Side-chain edits in a minibinder against 5-hydroxyisourate hydrolase

The target was 5-hydroxyisourate hydrolase from Exophiala mesophila.

Target sequence: MASPITCHVLNTLSGTPAAGLNATLTLLSASDSNSVGQSPVSFTALTNEDGRVKDWTSTADKSLFDTLEQFATGERVPWSIKFEIGEWYDRQGVESFWPEVEVKFYVKKGERHYHVPVLVGPWTYTTYRGS

Starting binder sequence: GYYIKVFVFPSDEEDENGNEWLDVIIVVLRVDDHGIPIVIYVREIKVKVDSNGNARVRVEIRVNGYLVRVKVRRDGETGKIYVSTVLRRIPQ

In silico complex, binder last:
């Protein structure tokens, strides 16, 4: 299994993948006292030609896998992925109502994989739990 | 009105036996009174690619009084994907 958290972004306006879209994956739980006064743990990526993120780049020394390993088995931890769809549509000359779309979801340690699909458009977006 | 968009991608992963799969994503949309497309149904299906590179699936979906049929076929010799869709009002 490559990444424990993946996403897939499709542009409903054109019926094509949202390629070259900036995405930021963020750990939302900040109650860990060892992280007091530090920036949130985050990871970045650019969607590929299929509109997918398969691998994330850490902004720190700790990998996504190692970050997930620090939680108790069965612990449900909130995360988000923010997609910069406003700038993405701007590059195409399309005015978007949304500056970005942020999808929040829970990750439970012990699960092998989480997939976050998003169908974007300049006026609406839809997400659901993927497989 | 209603319309269908179908997306087909190679899956990110092979299974433990090295088998290839396709991801098929079926999206049913309705254009509202203001001309805005609204997603009303989504289905994701994984389809196994056989040893000759062929794959096929047929899906029927019933939503809001409509029947949606989607056929997807991959030609193992060319690698081309063929998609056909039917959208039909179901008599009540």
């Amino acid at each position: 299994m490559a990444s424990p958290i993946t996403c897939h972004v499709l542009n409903t306006l054109s019926g094509t993948p949202a390629a070259g879209l900036n995405a930021t994956l963020t750990l939302l739980s900040a109650s860990d006292s060892n992280s007091v006064g530090q920036s949130p743990v985050s990871f970045t990526a650019l969607t590929n030609e299929d509109g997918r993120v398969k691998d994330w780049t850490s902004t720190a020394d700790k990998s996504l896998f190692d970050t997930l390993e620090q939680f108790a088995t069965g612990e449900r931890v909130p995360w988000s992925i923010k997609f910069e769809i406003g700038e993405w549509y701007d590059r195409q000359g399309v005015e978007s109502f949304w500056p970005e779309v942020e999808v929040k979801f829970y990750v439970k340690k012990g699960e092998r994989h989480y997939h976050v699909p998003v169908l974007v458009g300049p006026w609406t977006y839809t997400t659901y739990r993927g497989s | 009105g209603y319309y269908i968009k179908v997306f087909v991608f190679p899956s990110d992963e092979e299974d433990e036996n090295g088998n290839e799969w396709l991801d098929v994503i079926i999206v049913v949309l309705r254009v509202d009174d203001h001309g805005i497309p609204i997603v009303i149904y989504v289905r994701e299906i994984k389809v196994k690619v056989d040893s000759n590179g062929n794959a096929r699936v047929r899906v029927e979906i019933r939503v809001n009084g409509y029947l949606v049929r989607v056929k997807v076929r991959r030609d193992g010799e060319t690698g081309k994907i063929y998609v056909s869709t039917v959208l039909r009002r179901i008599p009540q």

All structures and changes in binding described here were predicted by computation, and none was observed experimentally.

The first mutant changed binder aspartate 12 to valine and was a far better predicted binder. Asp12, on the first strand, had formed salt bridges with target Arg52 and Lys54, whereas valine made no lasting contact. The binder shifted, moving its Phe7 from target Leu10 and Thr16 to Thr12 and Ser14. The gain may therefore have come from the new placement. This mutant became the incumbent.

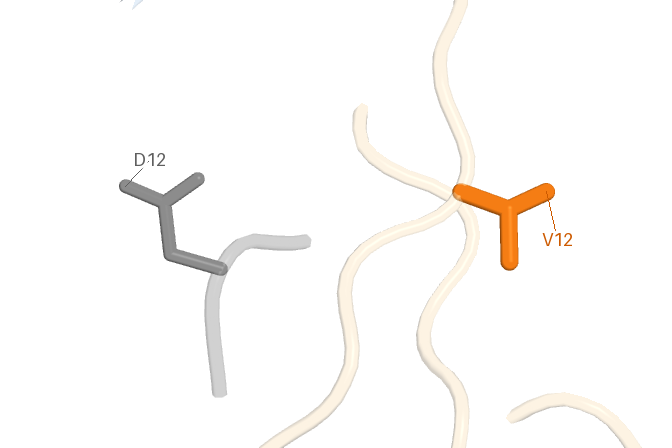
Aspartate 12 to valine, with the old binder overlaid on the new pose, the old side chain gray and the new orange; target residues, blue in other close-ups, are too distant to appear. In every panel, a dashed line is a polar contact in that particular model; some don't hold up in repeat predictions, and the text doesn't count them.

Changing binder glutamate 13 to lysine was predicted to be harmful. Glu13, although near target Asp50, had paired with target Arg52 and Lys54. Lysine still lay against Arg52 but replaced attraction with like charge, a plausible reason for the loss.

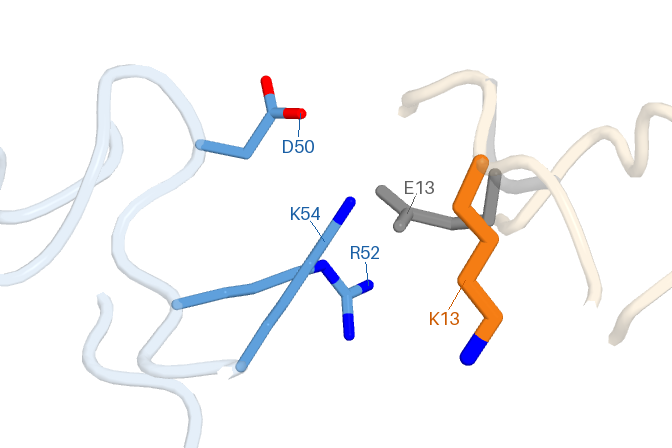
Glutamate 13 to lysine, with target Asp50, Arg52 and Lys54.

The next mutant combined phenylalanine 9 to tyrosine with proline 37 to alanine, and was superior by the score. Binder Tyr9 kept the ring's packing against target Leu10, Gly15 and Thr16 and added a hydrogen bond to the backbone of Asn11. On the third strand, Ala37 lost proline's contact with target Trp123 but retained the backbone hydrogen bond to Thr124. The new hydroxyl may have helped, although neither edit was tested alone. Both were carried forward.

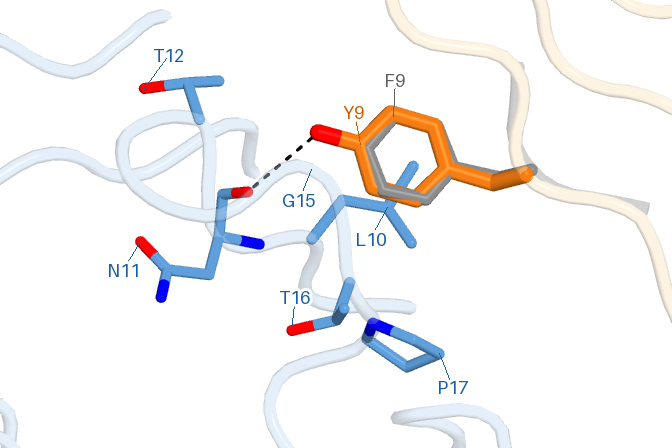
Phenylalanine 9 to tyrosine, with target Leu10, Asn11, Thr12, Gly15, Thr16 and Pro17.

With alanine 37 changed to lysine, the design was expected to be a weaker binder. Lys37 kept the bond to target Thr124 and added hydrogen bonds to the backbone of Thr12 and Leu13, while binder Glu16 gained a salt bridge to target Arg112. However, binder Phe7 lost its packing on target Leu13. That loss, or the cost of restraining a flexible lysine, may have outweighed the additions.

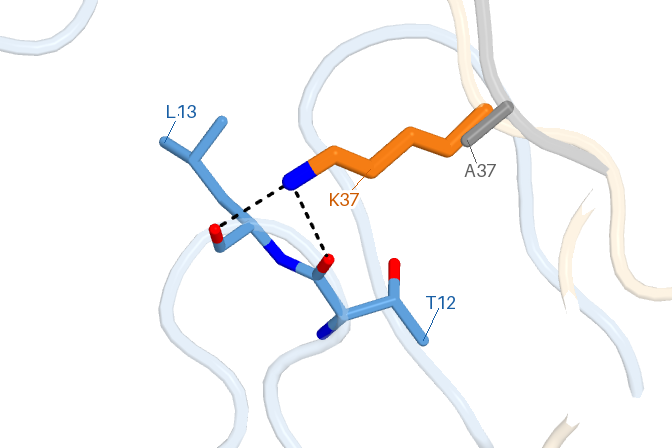
Alanine 37 to lysine, with target Thr12 and Leu13.

Editing glutamate 16 to aspartate was predicted to be harmless but no improvement, so the incumbent stayed. This binder loop residue only grazed target Ala2 beforehand, and Met1 and Ala2 afterwards, so shortening it probably disturbed little.

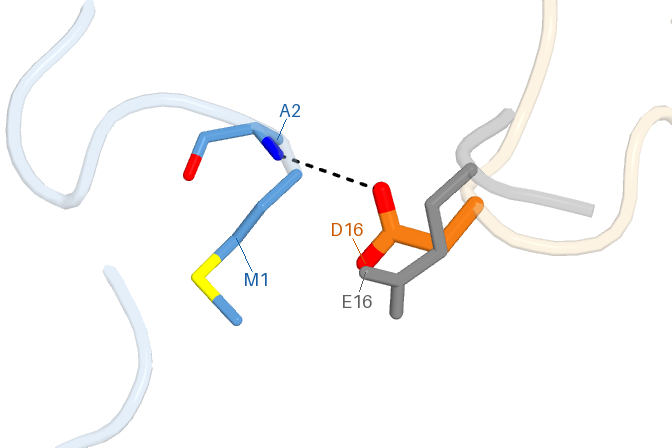
Glutamate 16 to aspartate, with target Met1 and Ala2.

A mutant pairing glutamate 20 to proline with valine 27 to alanine was far less likely to bind, by the model. On the binder's second strand, Glu20 had made no stable target contact, while Val27 had rested against target Leu119. The mutant could not be placed reliably. Proline can disrupt a strand and alanine offers less nonpolar surface, so either edit could have been responsible.

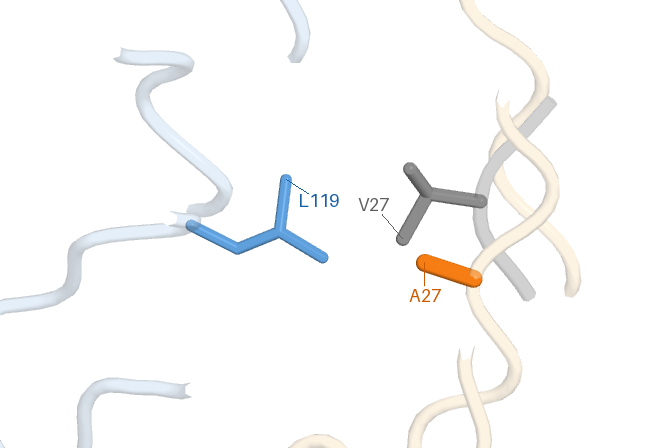
Valine 27 to alanine, with target Leu119.

Changing valine 39 to isoleucine gave a poorer predicted binder. Val39, on the third strand, had touched target Leu119 and Thr126, but isoleucine retained only Leu119. Binder Leu29 also lost contact with target Thr12, although binder Glu16 gained a salt bridge to target Arg112. The extra carbon may have fitted this surface less well.

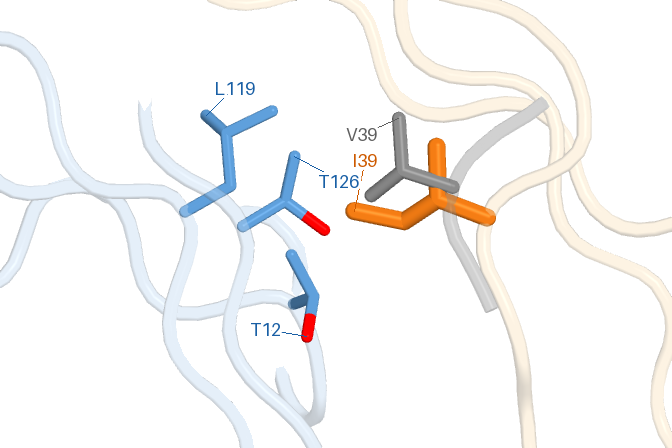
Valine 39 to isoleucine, with target Thr12, Leu119 and Thr126.

The edit of binder phenylalanine 7 to tyrosine was predicted to be very harmful. Phe7 had lain along target Thr12, Leu13, Ser14 and Gly15. Tyrosine exchanged the packing on Leu13 for a hydrogen bond to its backbone. The longer side chain may have been hard to accommodate, but the contacts did not explain so large a loss.

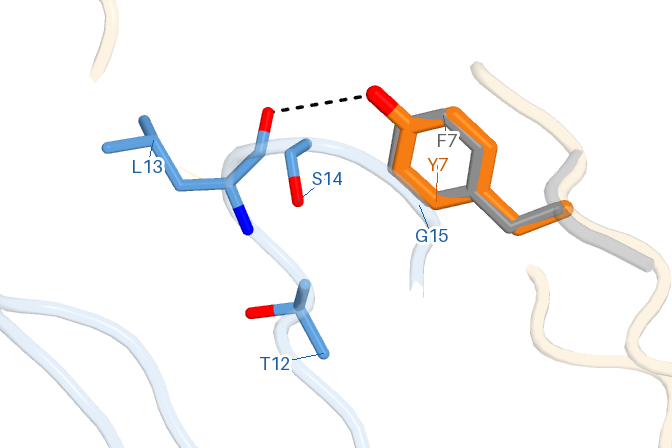
Phenylalanine 7 to tyrosine, with target Thr12, Leu13, Ser14 and Gly15.

The aspartate 23 to alanine mutant was inferior by the score. Asp23, on the binder's second strand, had formed a salt bridge with target Arg52, which alanine scarcely reached. Packing was also lost between binder Ser11 and target Asp50, and between binder Glu13 and Arg52, suggesting that the carboxylate helped organize this polar patch.

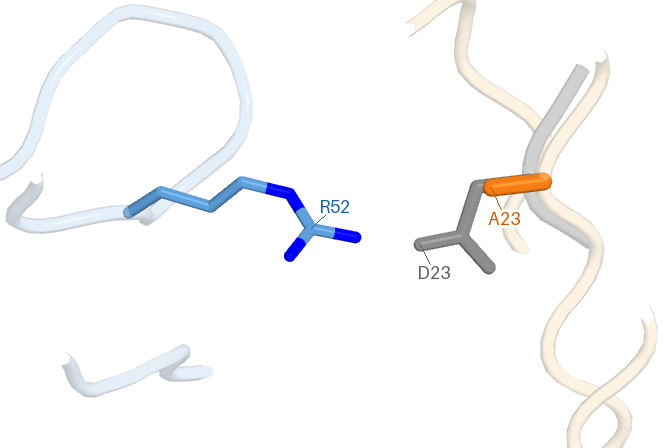
Aspartate 23 to alanine, with target Arg52.

Changing tyrosine 9 to serine produced what was expected to be a much weaker binder. Serine lost the packing on target Leu10, Gly15 and Thr16 and the hydrogen bond to Asn11, and merely brushed Asp50. The pose shifted, with binder Phe7 leaving target Thr12, Leu13 and Ser14 for Leu10 and Thr16. The ring at position 9 thus appeared to anchor the binder.

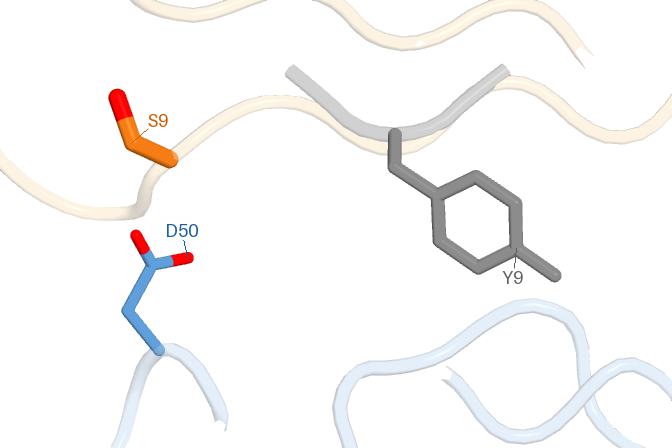
Tyrosine 9 to serine, with target Asp50 and the old binder overlaid on the new pose.

Together, phenylalanine 7 to asparagine and isoleucine 25 to valine made the design more likely to bind, by the model. Binder Asn7 hydrogen-bonded to the backbone of target Thr12 and still touched Gly15, while binder Lys5 gained hydrogen bonds to the backbone of target Thr12 and Leu13. On the second strand, Val25 met target Leu10 as isoleucine had. A compact amide may have suited this stretch of backbone and left room for Lys5, but the effects of the edits could not be separated. This mutant became the incumbent.

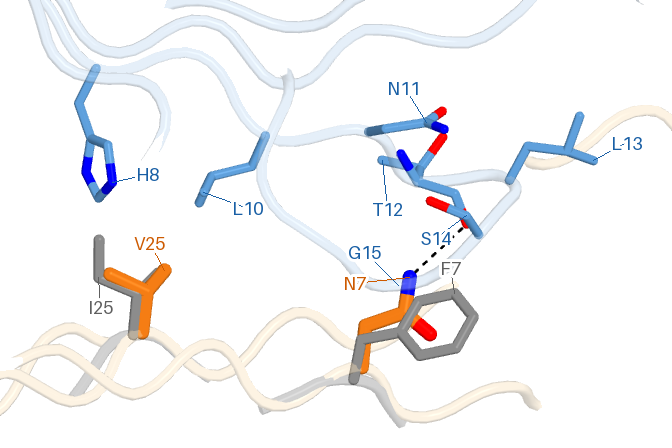
Phenylalanine 7 to asparagine and isoleucine 25 to valine, with target His8 and Leu10 through Gly15.

The glutamate 16 to lysine mutant was about level with the incumbent by the score and was not kept. Binder Glu16 had by now formed a salt bridge with target Arg112, whereas lysine found no steady partner. That bridge presumably contributed little, as is common for exposed loop charges.

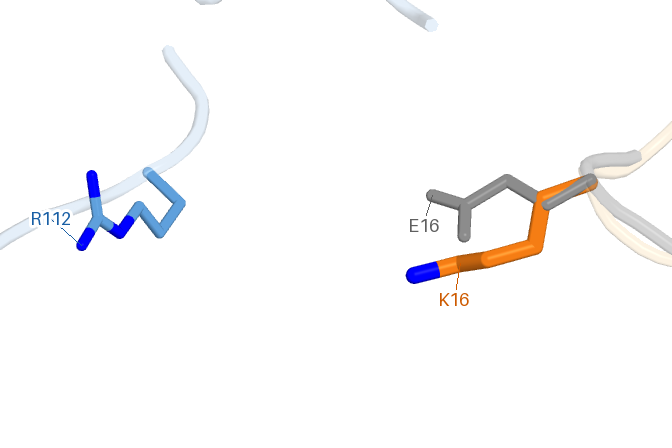
Glutamate 16 to lysine, with target Arg112.

Shortening glutamate 44 to aspartate gave neither a better nor a poorer predicted binder, and the incumbent remained. Glu44, on the third strand, had only skimmed target Arg52, so little seemed to be lost when aspartate made no persistent contact.

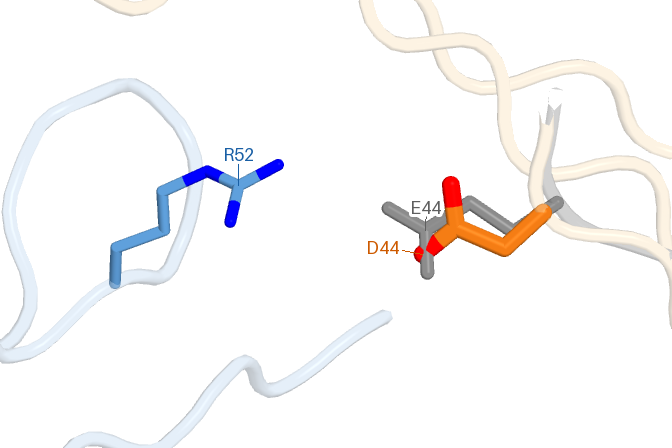
Glutamate 44 to aspartate, with target Arg52.

Combining valine 25 to isoleucine with valine 39 to isoleucine was predicted to be harmful. Binder residue 25 still met target Leu10, and residue 39 still met target Leu119 and Thr126, so the contacts offered no explanation. The outcome agreed with the earlier loss from Ile39 alone, leaving the effect of Ile25 uncertain.

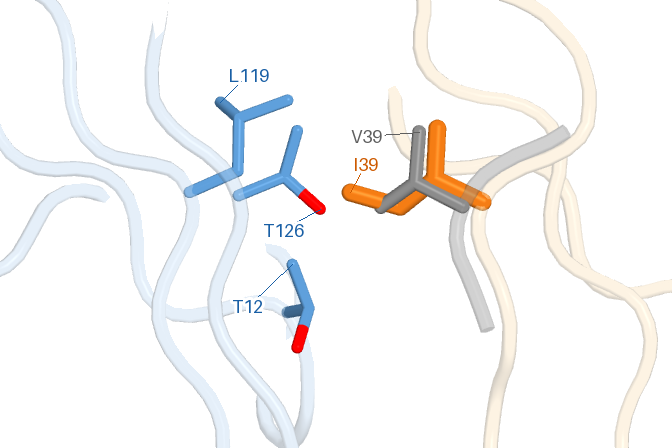
Valine 39 to isoleucine in the double mutant, with target Thr12, Leu119 and Thr126.

The valine 27 to serine mutant was far inferior by the score. Binder Val27 had packed against target Leu119, and with serine no dependable binding pose emerged. Like the earlier mutant containing Ala27, this suggested a need for nonpolar bulk here, and perhaps for valine's tendency to form strands.

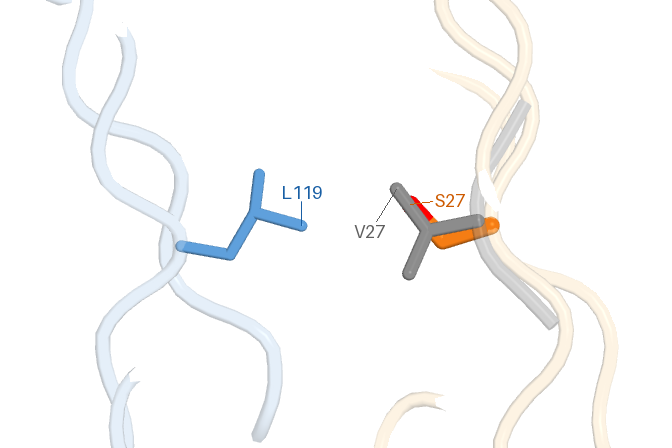
Valine 27 to serine, with target Leu119 and the mutant overlaid on the earlier design's pose.

Changing glutamate 16 to asparagine along with valine 39 to glutamine gave a far poorer predicted binder. Binder Asn16 lost the salt bridge to target Arg112 and just reached Ala2. Binder Gln39 still contacted target Leu119 and Thr126, adding a hydrogen bond to the latter. Since position 16 had tolerated other edits, the likelier cause was the long polar glutamine beside a leucine, though it was not tested alone.

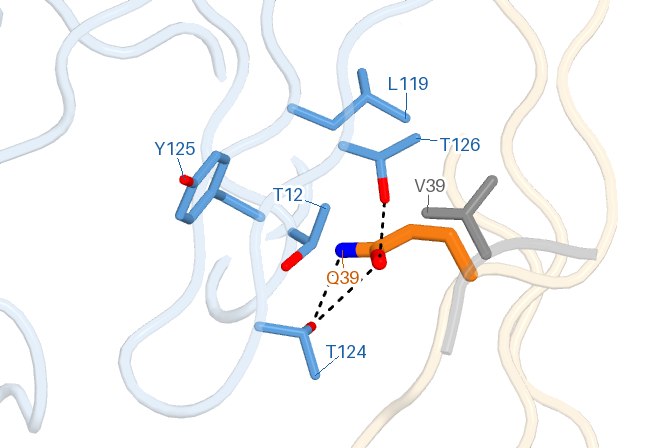
Valine 39 to glutamine, with target Thr12, Leu119, Thr124, Tyr125 and Thr126.

The best design overall was the incumbent carrying Asn7, Tyr9, Val12, Val25 and Ala37. It was expected to be a much stronger binder than the starting design, and its interface was modelled with confidence.

Final binder sequence: GYYIKVNVYPSVEEDENGNEWLDVVIVVLRVDDHGIAIVIYVREIKVKVDSNGNARVRVEIRVNGYLVRVKVRRDGETGKIYVSTVLRRIPQ

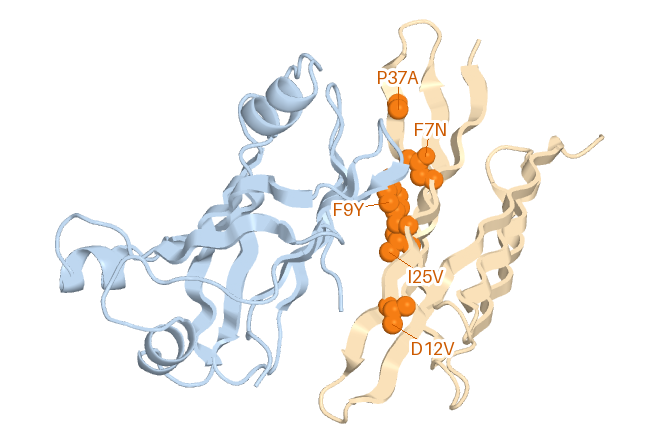
The final complex, with the target pale blue, the binder pale orange and side chains that differ from the start as orange spheres.

Against this target, the predictions favored an aromatic ring at binder position 9, with tyrosine covering target Leu10, Gly15 and Thr16 and bonding to the backbone of Asn11. They favored compact nonpolar side chains nearby, with binder valines 27 and 39 against target Leu119 and Val25 against target Leu10. Binder Asn7, introduced together with Val25, joined Lys5 in bonding to the target backbone around Thr12, while the backbone of binder residue 37 held target Thr124. Acidic residues were preferred at binder positions 13 and 23, facing target Arg52, yet valine was preferred to aspartate at position 12. Binder positions 16 and 44 mattered little.

The predictions disfavored serine at binder position 9 or 27, tyrosine at 7, lysine at 13 or 37, alanine at 23, and the larger side chains tried at 39. An added hydrogen bond was not enough in itself, since several mutants gained one and were still poorer predicted binders.